Antibody design against a bacterial glycosyltransferase 2-like domain

The target, a bacterial glycosyltransferase 2-like domain-containing protein (residues unprefixed): MWLRDTQLDQGKPEMRVSIVTISYNQARFLEQAIRSVINQDYPDIEYIVVDPGSTDGSRGIIEKYQNRIDKIIFDPDEGPADGLNKGFAHATGDIFGFINADIIYYLER

The starting antibody Fv (heavy chain H:, light chain L:, each numbered sequentially): VH: QVQLQQPGTDLVKPGASVKLSCKASGYTITDYPMHWVKQRPGQGLEWIGNINPFAGLINQNEKFKNKATLTVDKSSSTAYMHLSSLTSEDSAVYYCAITRTKLDYWGQGTTLTVSS VL: DIVMTQSQKFMSTSVGDRVSVTCKASQNDVLYLAWYQQKPGQSPKALIYSFTNRYSGVPDRFTGSGSGTDFTLTISDVQSEDLTEYFCEQDNESTITFGGGTKLEIK

The two are predicted to dock like this:
Amino acid sequence: MWLRDTQLDQGKPEMRVSIVTISYNQARFLEQAIRSVINQDYPDIEYIVVDPGSTDGSRGIIEKYQNRIDKIIFDPDEGPADGLNKGFAHATGDIFGFINADIIYYLER
Amino acid sequence: QVQLQQPGTDLVKPGASVKLSCKASGYTITDYPMHWVKQRPGQGLEWIGNINPFAGLINQNEKFKNKATLTVDKSSSTAYMHLSSLTSEDSAVYYCAITRTKLDYWGQGTTLTVSS
Amino acid sequence: DIVMTQSQKFMSTSVGDRVSVTCKASQNDVLYLAWYQQKPGQSPKALIYSFTNRYSGVPDRFTGSGSGTDFTLTISDVQSEDLTEYFCEQDNESTITFGGGTKLEIK
Repeated sequence: MWLRDTQLDQGKPEMRVSIVTISYNQARFLEQAIRSVINQDYPDIEYIVVDPGSTDGSRGIIEKYQNRIDKIIFDPDEGPADGLNKGFAHATGDIFGFINADIIYYLER
Repeated sequence: QVQLQQPGTDLVKPGASVKLSCKASGYTITDYPMHWVKQRPGQGLEWIGNINPFAGLINQNEKFKNKATLTVDKSSSTAYMHLSSLTSEDSAVYYCAITRTKLDYWGQGTTLTVSS
Repeated sequence: DIVMTQSQKFMSTSVGDRVSVTCKASQNDVLYLAWYQQKPGQSPKALIYSFTNRYSGVPDRFTGSGSGTDFTLTISDVQSEDLTEYFCEQDNESTITFGGGTKLEIK
């Protein structure tokens, strides 16, 4: 996660960044994705994790980190785009991004 | 600004129960987990647990599993901790807190005294 | 649960000194570490989050460092208002634990 290197100015009000992680049966990569977000040094991150019904140990991983996840959505979804839409529907940030295993994106709200 | 308002003191008898309140303002209570922390006089901090009011998830220190029950009333933006079967060991200051990476907001603490 | 040990309950120092408060974790899977200051009669105040980052308004003389099981809060150029108590806090496997505290006292 590269949020510390962004152009967010220390002399301005800090913007909230909402990050969504979607996961469905991706336990192999999920812990790495979660750790990359919770280890970010940016001060105002809202972290949302969406798991629509994994059966591969992903739920146990999410629960392991639940103290560091702001919103967790277990509702069934109709695929990755629907999972992101569900996550961002609950986001309160000024800037949106997401991580699915290896990718970070910033989305304006 | 974020504020967490707690009553300053409460005095209760052994064996009773008490419901400690923490009223949140300046943010939406479902945005962050609410933590509860115990501090006995002259001692360190002890984490009781948290409640994530968005998902309804509770994570609690095993030591307090049968002592403390955490709830949130979203409509009044108030978190509650119910302490049961009070003994002198429960005499302490109890804090509610949001201890997120940017925001560190603690209530002023409620001093609970359990006395005959 | 990870036990956080602050081996020095009291430390003597003088204004202008450099002092280091240590925390040792019982296991090496600390996912989050923070440092708090607590003055008598007050609620704790966060100084350091996520191992090394200062909260807004925390003076530059406070520095968090360490990794694995060994963590340090360093106060350079100690001021009189710094002569109070410090706690570390870790978050791992859904259980949060605090160190027992270290009180800085005037030498």

All structures and binding effects here are computed, and none is measured.

Round 1. Problem: We need a binder at least as good as the starting template. Does L:Leu31Phe with L:Asp91Lys clear that bar? Solution: No, it is predicted to fall short. In the template, L:Leu31 in CDR-L1 rests against Tyr65, while L:Asp91 in CDR-L3 hydrogen-bonds to Asn67 and touches Arg68. The variant has no reliable pose. A lysine beside Arg68 may be repelled, but either change could be responsible.

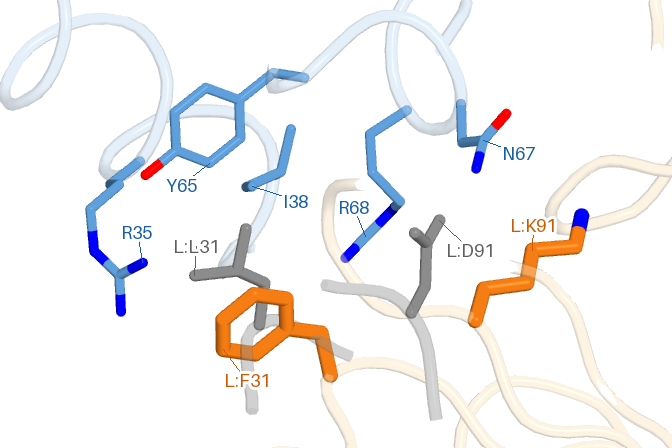
L:Leu31Phe and L:Asp91Lys near target Tyr65, Asn67 and Arg68, with old side chains gray, new ones orange and target residues blue. The close-ups each come from a single predicted structure, whose polar contacts are dashed; only those that persist from model to model count as bonds in the text.

Round 2. Problem: Gain, loss or no change from H:Pro33Arg with H:Thr99Leu? Solution: A large predicted gain, and both changes enter the template. In CDR-H1, proline only grazes Ile69 and Asp70, whereas arginine lies against Gln66 and Asn67 and hydrogen-bonds to the Gln66 backbone. Position 99 in CDR-H3 merely brushes Arg68 either way. The pose shifts, and L:Ser94 also bonds to the Gln66 backbone. Arginine's reach is a plausible explanation, though it is not tested alone.

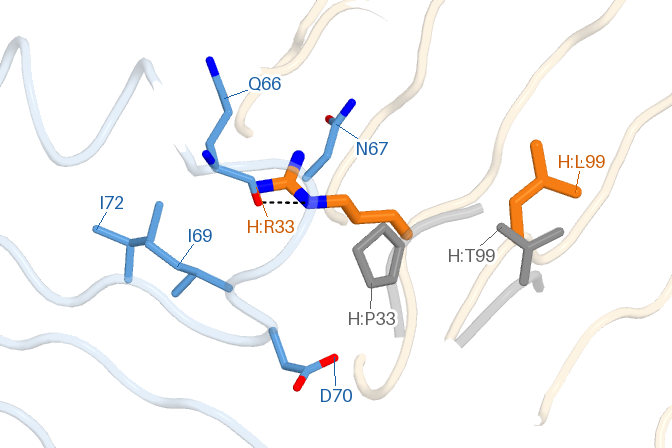
H:Pro33Arg and H:Thr99Leu with target Gln66, Asn67, Ile69 and Asp70.

Round 3. Problem: Does H:Thr101Asn make the antibody stick better? Solution: Yes, predicted binding improves, and the change is kept. This CDR-H3 residue gives up its contact with Pro43 but still hydrogen-bonds to Arg68. Its neighbour H:Arg100 gains a bond to the Arg68 backbone, trading proximity to one positive charge, Arg16, for another, Arg68. Asparagine may let the loop settle more favorably.

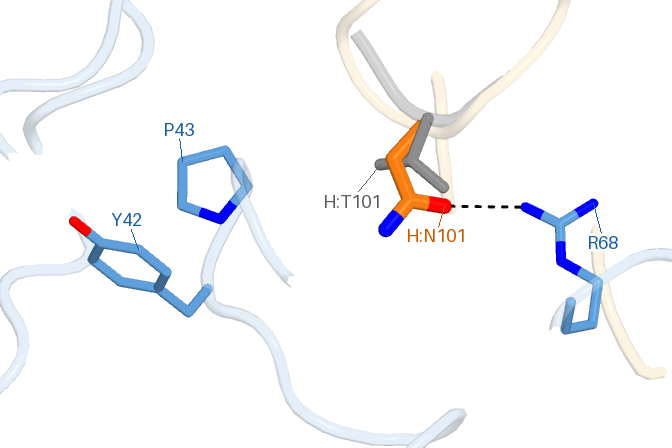
H:Thr101Asn with target Pro43 and Arg68.

Round 4. Problem: Is the effect of L:Leu31Gln with L:Ser94Leu on affinity positive, negative or null? Solution: Strongly negative in the prediction, so the template stays. No dependable pose emerges. The side chain of L:Ser94 in CDR-L3 bonds to the backbones of Lys64, Gln66 and Asn67, which leucine cannot do. Glutamine also puts a polar group where leucine meets the Tyr65 ring. Either could hurt.

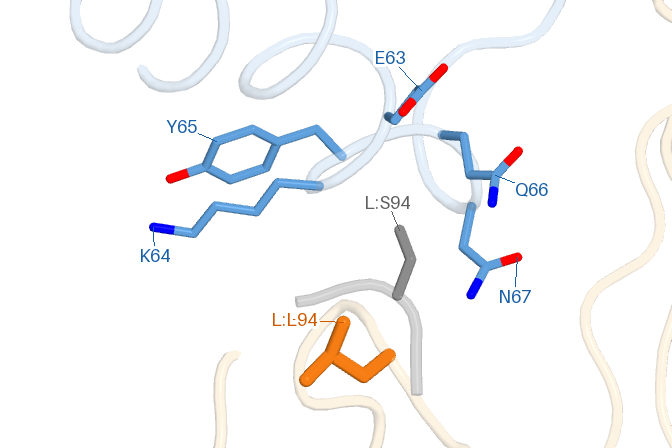
L:Ser94Leu with target Lys64, Gln66 and Asn67.

Round 5. Problem: Does L:Leu31Val with L:Tyr49His at least match the template? Solution: No, it is predicted to fall far short. Valine still touches Tyr65, but at framework position 49 histidine loses tyrosine's packing on Pro43 and only skims Gln40 and Asp41. H:Arg100 and H:Asn101 lose their hydrogen bonds to Arg68. New salt bridges, H:Arg100 to Asp44 and L:Glu89 to Arg68, apparently do not compensate.

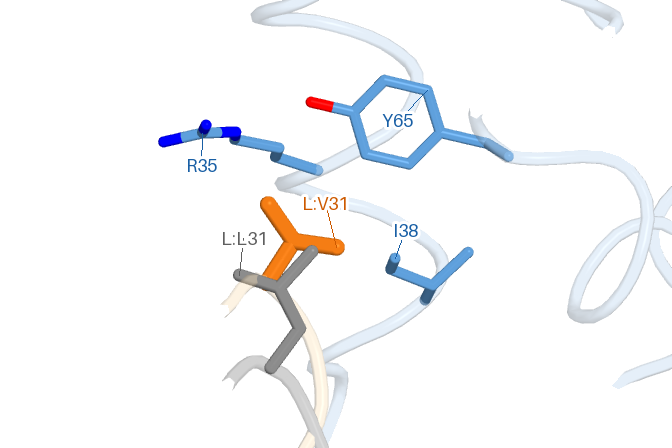
L:Leu31Val with target Arg35, Ile38 and Tyr65.

Round 6. Problem: Does L:Ser94Gly bring a gain, a loss or no change? Solution: A predicted loss, so serine remains. Glycine preserves the main-chain bonds to Lys64 and Asn67 but has no hydroxyl for bonding to the target backbone. H:Arg100 also exchanges its Arg68 bond for a salt bridge with Asp44. In this template, the hydroxyl seems to help hold the loop in place.

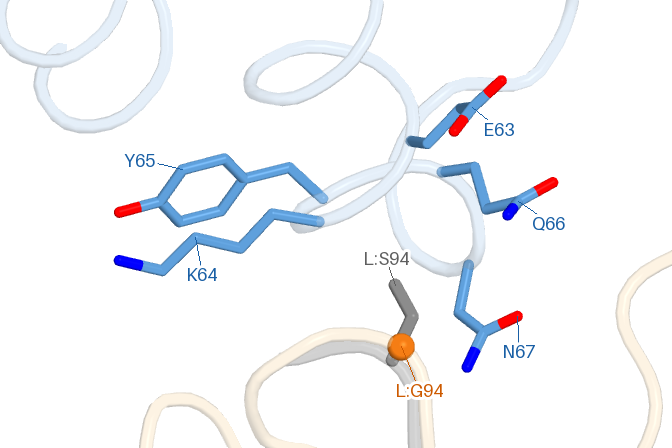
L:Ser94Gly with target Lys64, Gln66 and Asn67.

Round 7. Problem: Would you expect L:Asn53Ser to tighten binding? Solution: No, computed binding worsens, and asparagine stays. This CDR-L2 residue goes from a faint contact with Asp41 to no lasting contact, and L:Ser94 loses its packing and side-chain bond at Asn67. The small local difference does not readily explain the result.

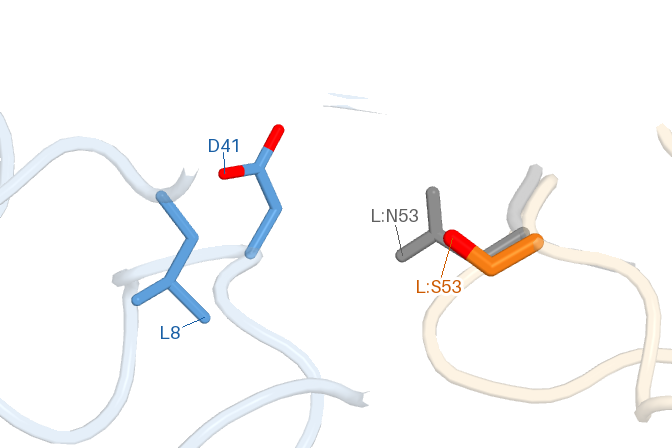
L:Asn53Ser with target Leu8 and Asp41.

Round 8. Problem: Are H:Phe54Tyr and L:Leu31Trp together positive, negative or null for affinity? Solution: Strongly negative, as modelled, and neither is kept. H:Phe54 in CDR-H2 nestles against Lys71, Ile73 and His90; tyrosine hydrogen-bonds to His90 but leaves the other two. Tryptophan spreads beyond Tyr65 onto Arg35, Ile38 and Arg68, while H:Arg100 and H:Asn101 lose their Arg68 bonds. Extra bulk may displace more useful contacts than it adds.

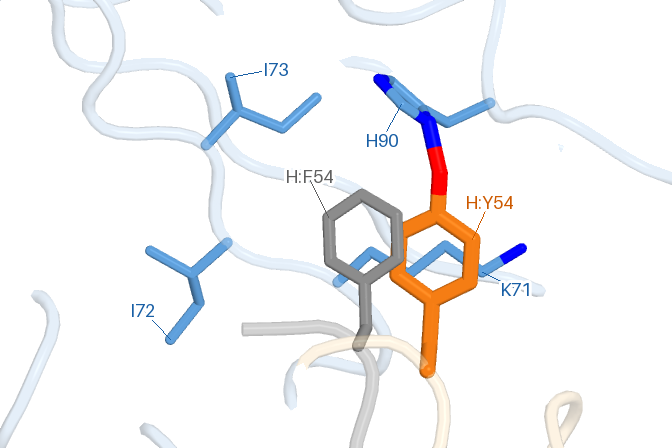
H:Phe54Tyr with target Lys71, Ile73 and His90.

Round 9. Problem: Does L:Asp91Ser with L:Glu93Asp hold its own against the template? Solution: No, it is predicted to be far weaker. The model cannot place it with confidence. By now L:Asp91 forms a salt bridge with Arg68 as well as its Asn67 bond, and serine removes that charge. Aspartate shortens the side chain resting on Lys64. The lost charge is a likely suspect, but the pair cannot establish that.

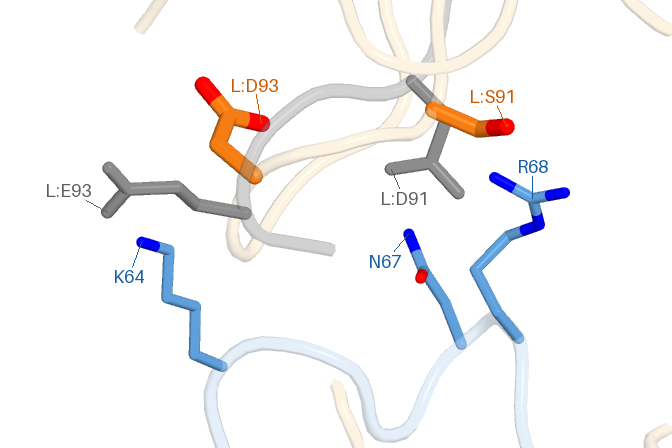
L:Asp91Ser and L:Glu93Asp with target Lys64, Asn67 and Arg68.

Round 10. Problem: Gain, loss or no change from H:Asn52Ser with H:Phe54Met? Solution: A predicted loss, leaving the template as it is. In CDR-H2, serine lacks asparagine's bond to the Asp70 backbone, and methionine keeps Lys71 and His90 but misses Ile73. H:Leu57 picks up Phe74, while H:Arg33 slips off Asn67. Both replacements seem to fit this edge of the site less closely.

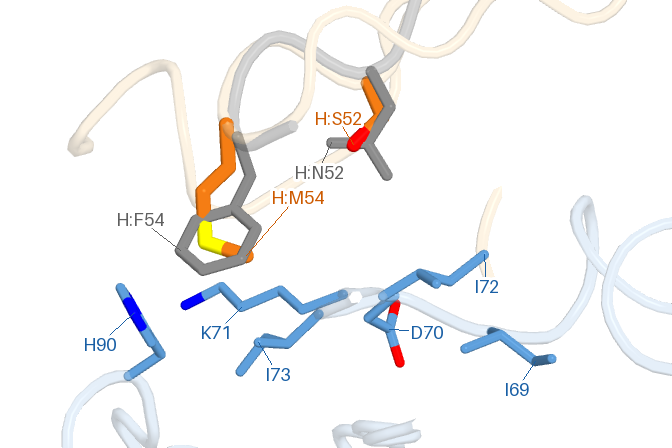
H:Asn52Ser and H:Phe54Met with target Asp70, Lys71, Ile73 and His90.

Round 11. Problem: Do L:Tyr55His and L:Glu93Gly make the antibody hold on better? Solution: Yes, predicted binding improves, and both join the template. Position 55 in CDR-L2 has no consistent target contact before or after. Position 93 trades packing on Lys64 for main-chain hydrogen bonds with Gln66 and Asn67. L:Ser94 loses its side-chain bonds but settles against Lys64, and L:Asp91 packs against Arg68 again. Glycine's flexibility may let the two backbones pair, though histidine could contribute indirectly.

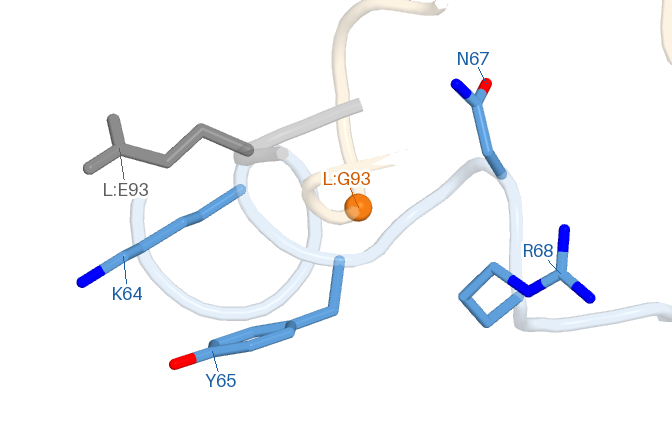
L:Glu93Gly with target Lys64, Asn67 and Arg68.

Round 12. Problem: Is the effect of H:Arg33Lys with L:Asp91Met positive, negative or null? Solution: Predicted affinity drops sharply, and both are discarded. Lysine keeps the Gln66 backbone bond and adds one to Ile69, though it no longer packs on Gln66. Methionine touches Asn67 and Arg68 but makes neither aspartate's hydrogen bond nor its salt bridge. H:Asn101 also lets go of Arg68. Packing alone may be insufficient in this polar patch.

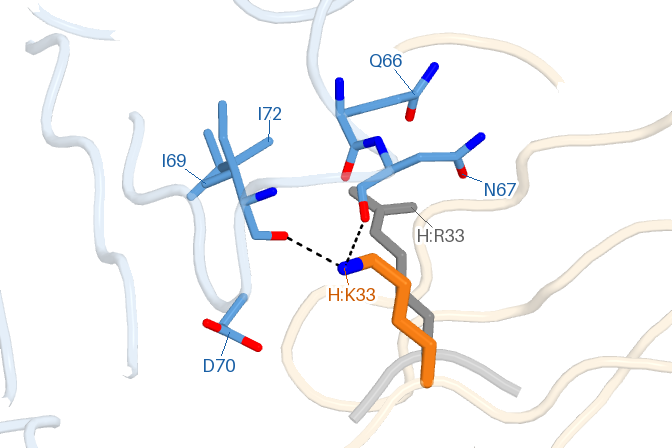
H:Arg33Lys with target Gln66, Asn67 and Ile69.

Round 13. Problem: Is H:Tyr32Leu with L:Asp91Thr at least as good as the template? Solution: No, it is computed to be much worse, with no trustworthy pose. Leucine cannot make the hydrogen bond that H:Tyr32 in CDR-H1 forms with Arg16, and threonine has no charge to offer Arg68. Two polar anchors change together, so their shares are unknown.

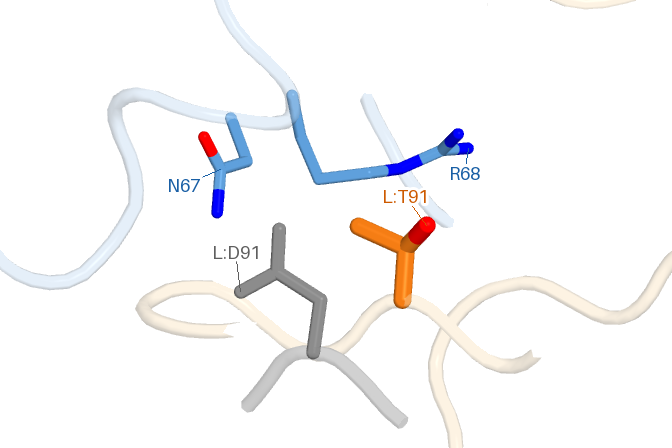
L:Asp91Thr with target Asn67 and Arg68.

Round 14. Problem: On the present template, is L:Ser94Gly a gain, a loss or no change? Solution: Essentially no predicted change, and serine is retained. Glycine loses the packing on Lys64, keeps the main-chain bond to it and adds one to Asn67. Why does this differ from round 6? Probably because serine's hydroxyl bonds have already gone in round 11, leaving less to lose.

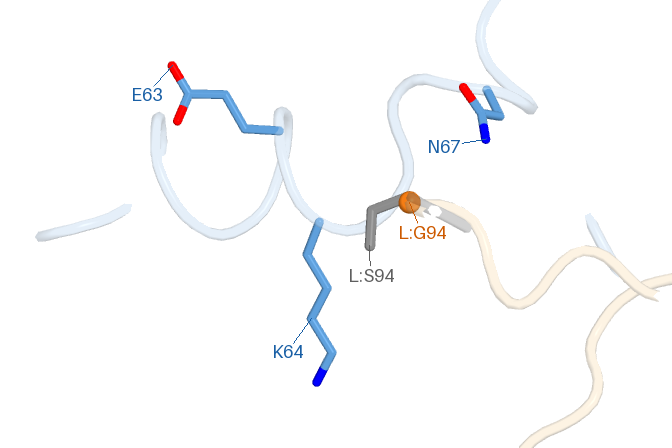
L:Ser94Gly with target Glu63, Lys64 and Asn67.

Round 15. Problem: Does the pair H:Arg33Pro and L:Gly93Glu improve binding? Solution: No, the modelled binding is far worse, so the template stands. These reversions remove the hydrogen bonds that both positions make to the backbone of Gln66 and Asn67. Proline just grazes Asp70, and glutamate forms a salt bridge with Lys64, apparently a poor substitute. The result supports the value of arginine and glycine as a pair without separating them.

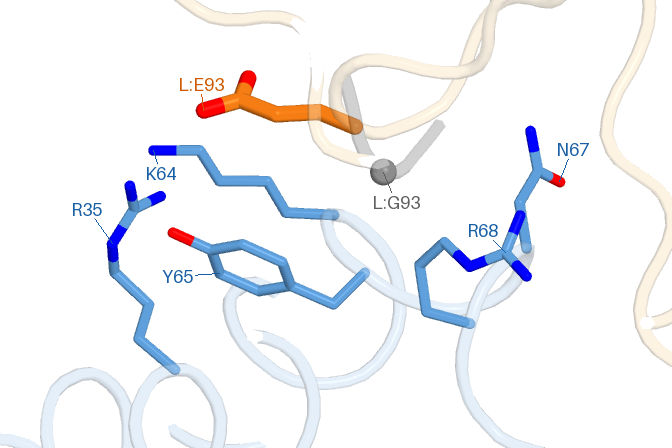
L:Gly93Glu with target Lys64, Asn67 and Arg68.

Round 16. Problem: Is L:Asp91Gly positive, negative or null for affinity? Solution: Strongly negative by prediction, and aspartate stays. Without the side chain that bonds to Asn67 and pairs with Arg68, no convincing pose is found. This single change isolates the position. Together with the paired lysine, serine, methionine and threonine variants, it suggests that the carboxylate is central.

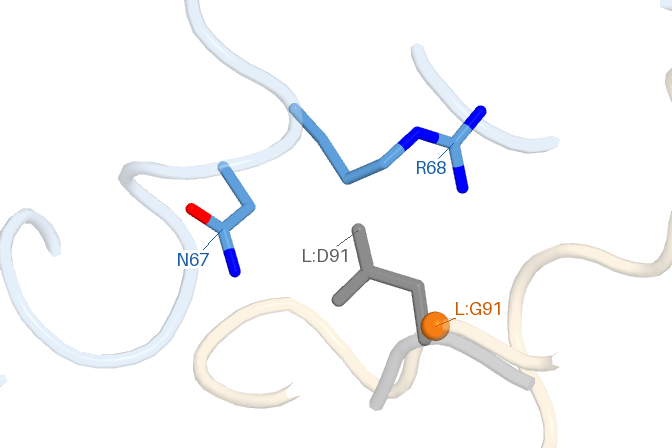
L:Asp91Gly with target Asn67 and Arg68.

Round 17. Problem: Does H:Arg33Trp with L:Asn53Phe meet the template's standard? Solution: Yes, it is predicted roughly to match it, but does not replace it. Tryptophan leaves Asn67 yet hydrogen-bonds to the Gln66 and Ile69 backbones. Phenylalanine packs against Asp41, where asparagine now makes a hydrogen bond. H:Leu57 loses Ile72 and L:Ser94 loses Lys64. Position 33 may need a large hydrogen-bond donor more than a charge, although the two changes could offset each other.

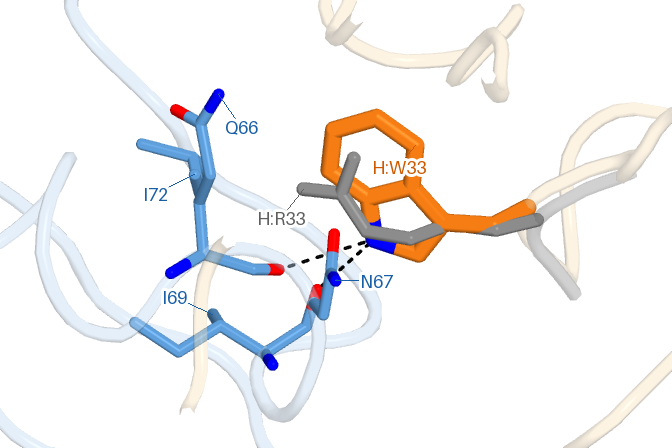
H:Arg33Trp with target Gln66, Asn67 and Ile69.

Round 18. Problem: Gain, loss or no change from H:Asn52Gln with H:Asn101Asp? Solution: About no change in predicted binding, so the template is kept. The longer glutamine moves its backbone bond from Asp70 to Ile72 and leans on Lys71. Aspartate turns the hydrogen bond with Arg68 into a salt bridge, while L:Asp91 stops packing on that residue. These look like comparable contacts exchanged for one another.

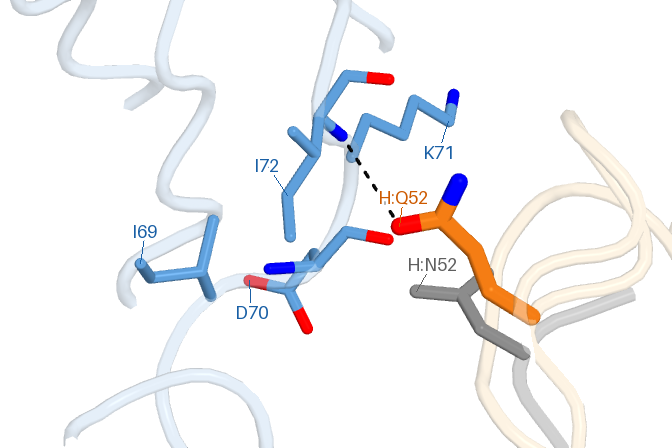
H:Asn52Gln with target Asp70, Lys71 and Ile72.

The best design is the template from round 11, carrying H:Pro33Arg, H:Thr99Leu, H:Thr101Asn, L:Tyr55His and L:Glu93Gly. It is predicted to bind far better than the start, with a confidently modelled interface: VH: QVQLQQPGTDLVKPGASVKLSCKASGYTITDYRMHWVKQRPGQGLEWIGNINPFAGLINQNEKFKNKATLTVDKSSSTAYMHLSSLTSEDSAVYYCAILRNKLDYWGQGTTLTVSS VL: DIVMTQSQKFMSTSVGDRVSVTCKASQNDVLYLAWYQQKPGQSPKALIYSFTNRHSGVPDRFTGSGSGTDFTLTISDVQSEDLTEYFCEQDNGSTITFGGGTKLEIK

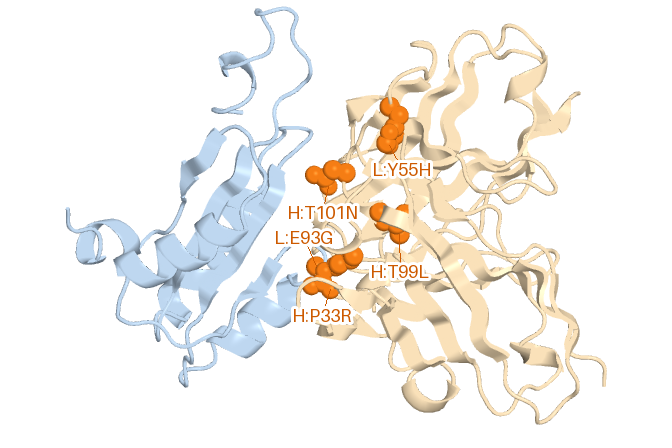
The final complex, with the target pale blue, the binder pale orange and side chains that differ from the start as orange spheres.

What does this target want? Above all, the predictions favor polar partners for its Gln66–Arg68 loop: aspartate at L:91 for Asn67 and Arg68, asparagine or perhaps aspartate at H:101 for Arg68, and a large donor such as arginine at H:33 for the Gln66 backbone. They favor glycine at L:93 and a small residue at L:94, whose main chains bond to the target's.

Around that core, the favored design keeps L:Leu31 against Tyr65, H:Phe54 against Lys71, Ile73 and His90, an amide at H:52, H:Tyr32 for Arg16, and L:Tyr49. Evidence for these comes from paired changes and is less certain. The predictions argue against removing the charge at L:91, shortening L:Asn53 to serine, or accepting extra bulk and new salt bridges at the cost of hydrogen bonds to the central loop.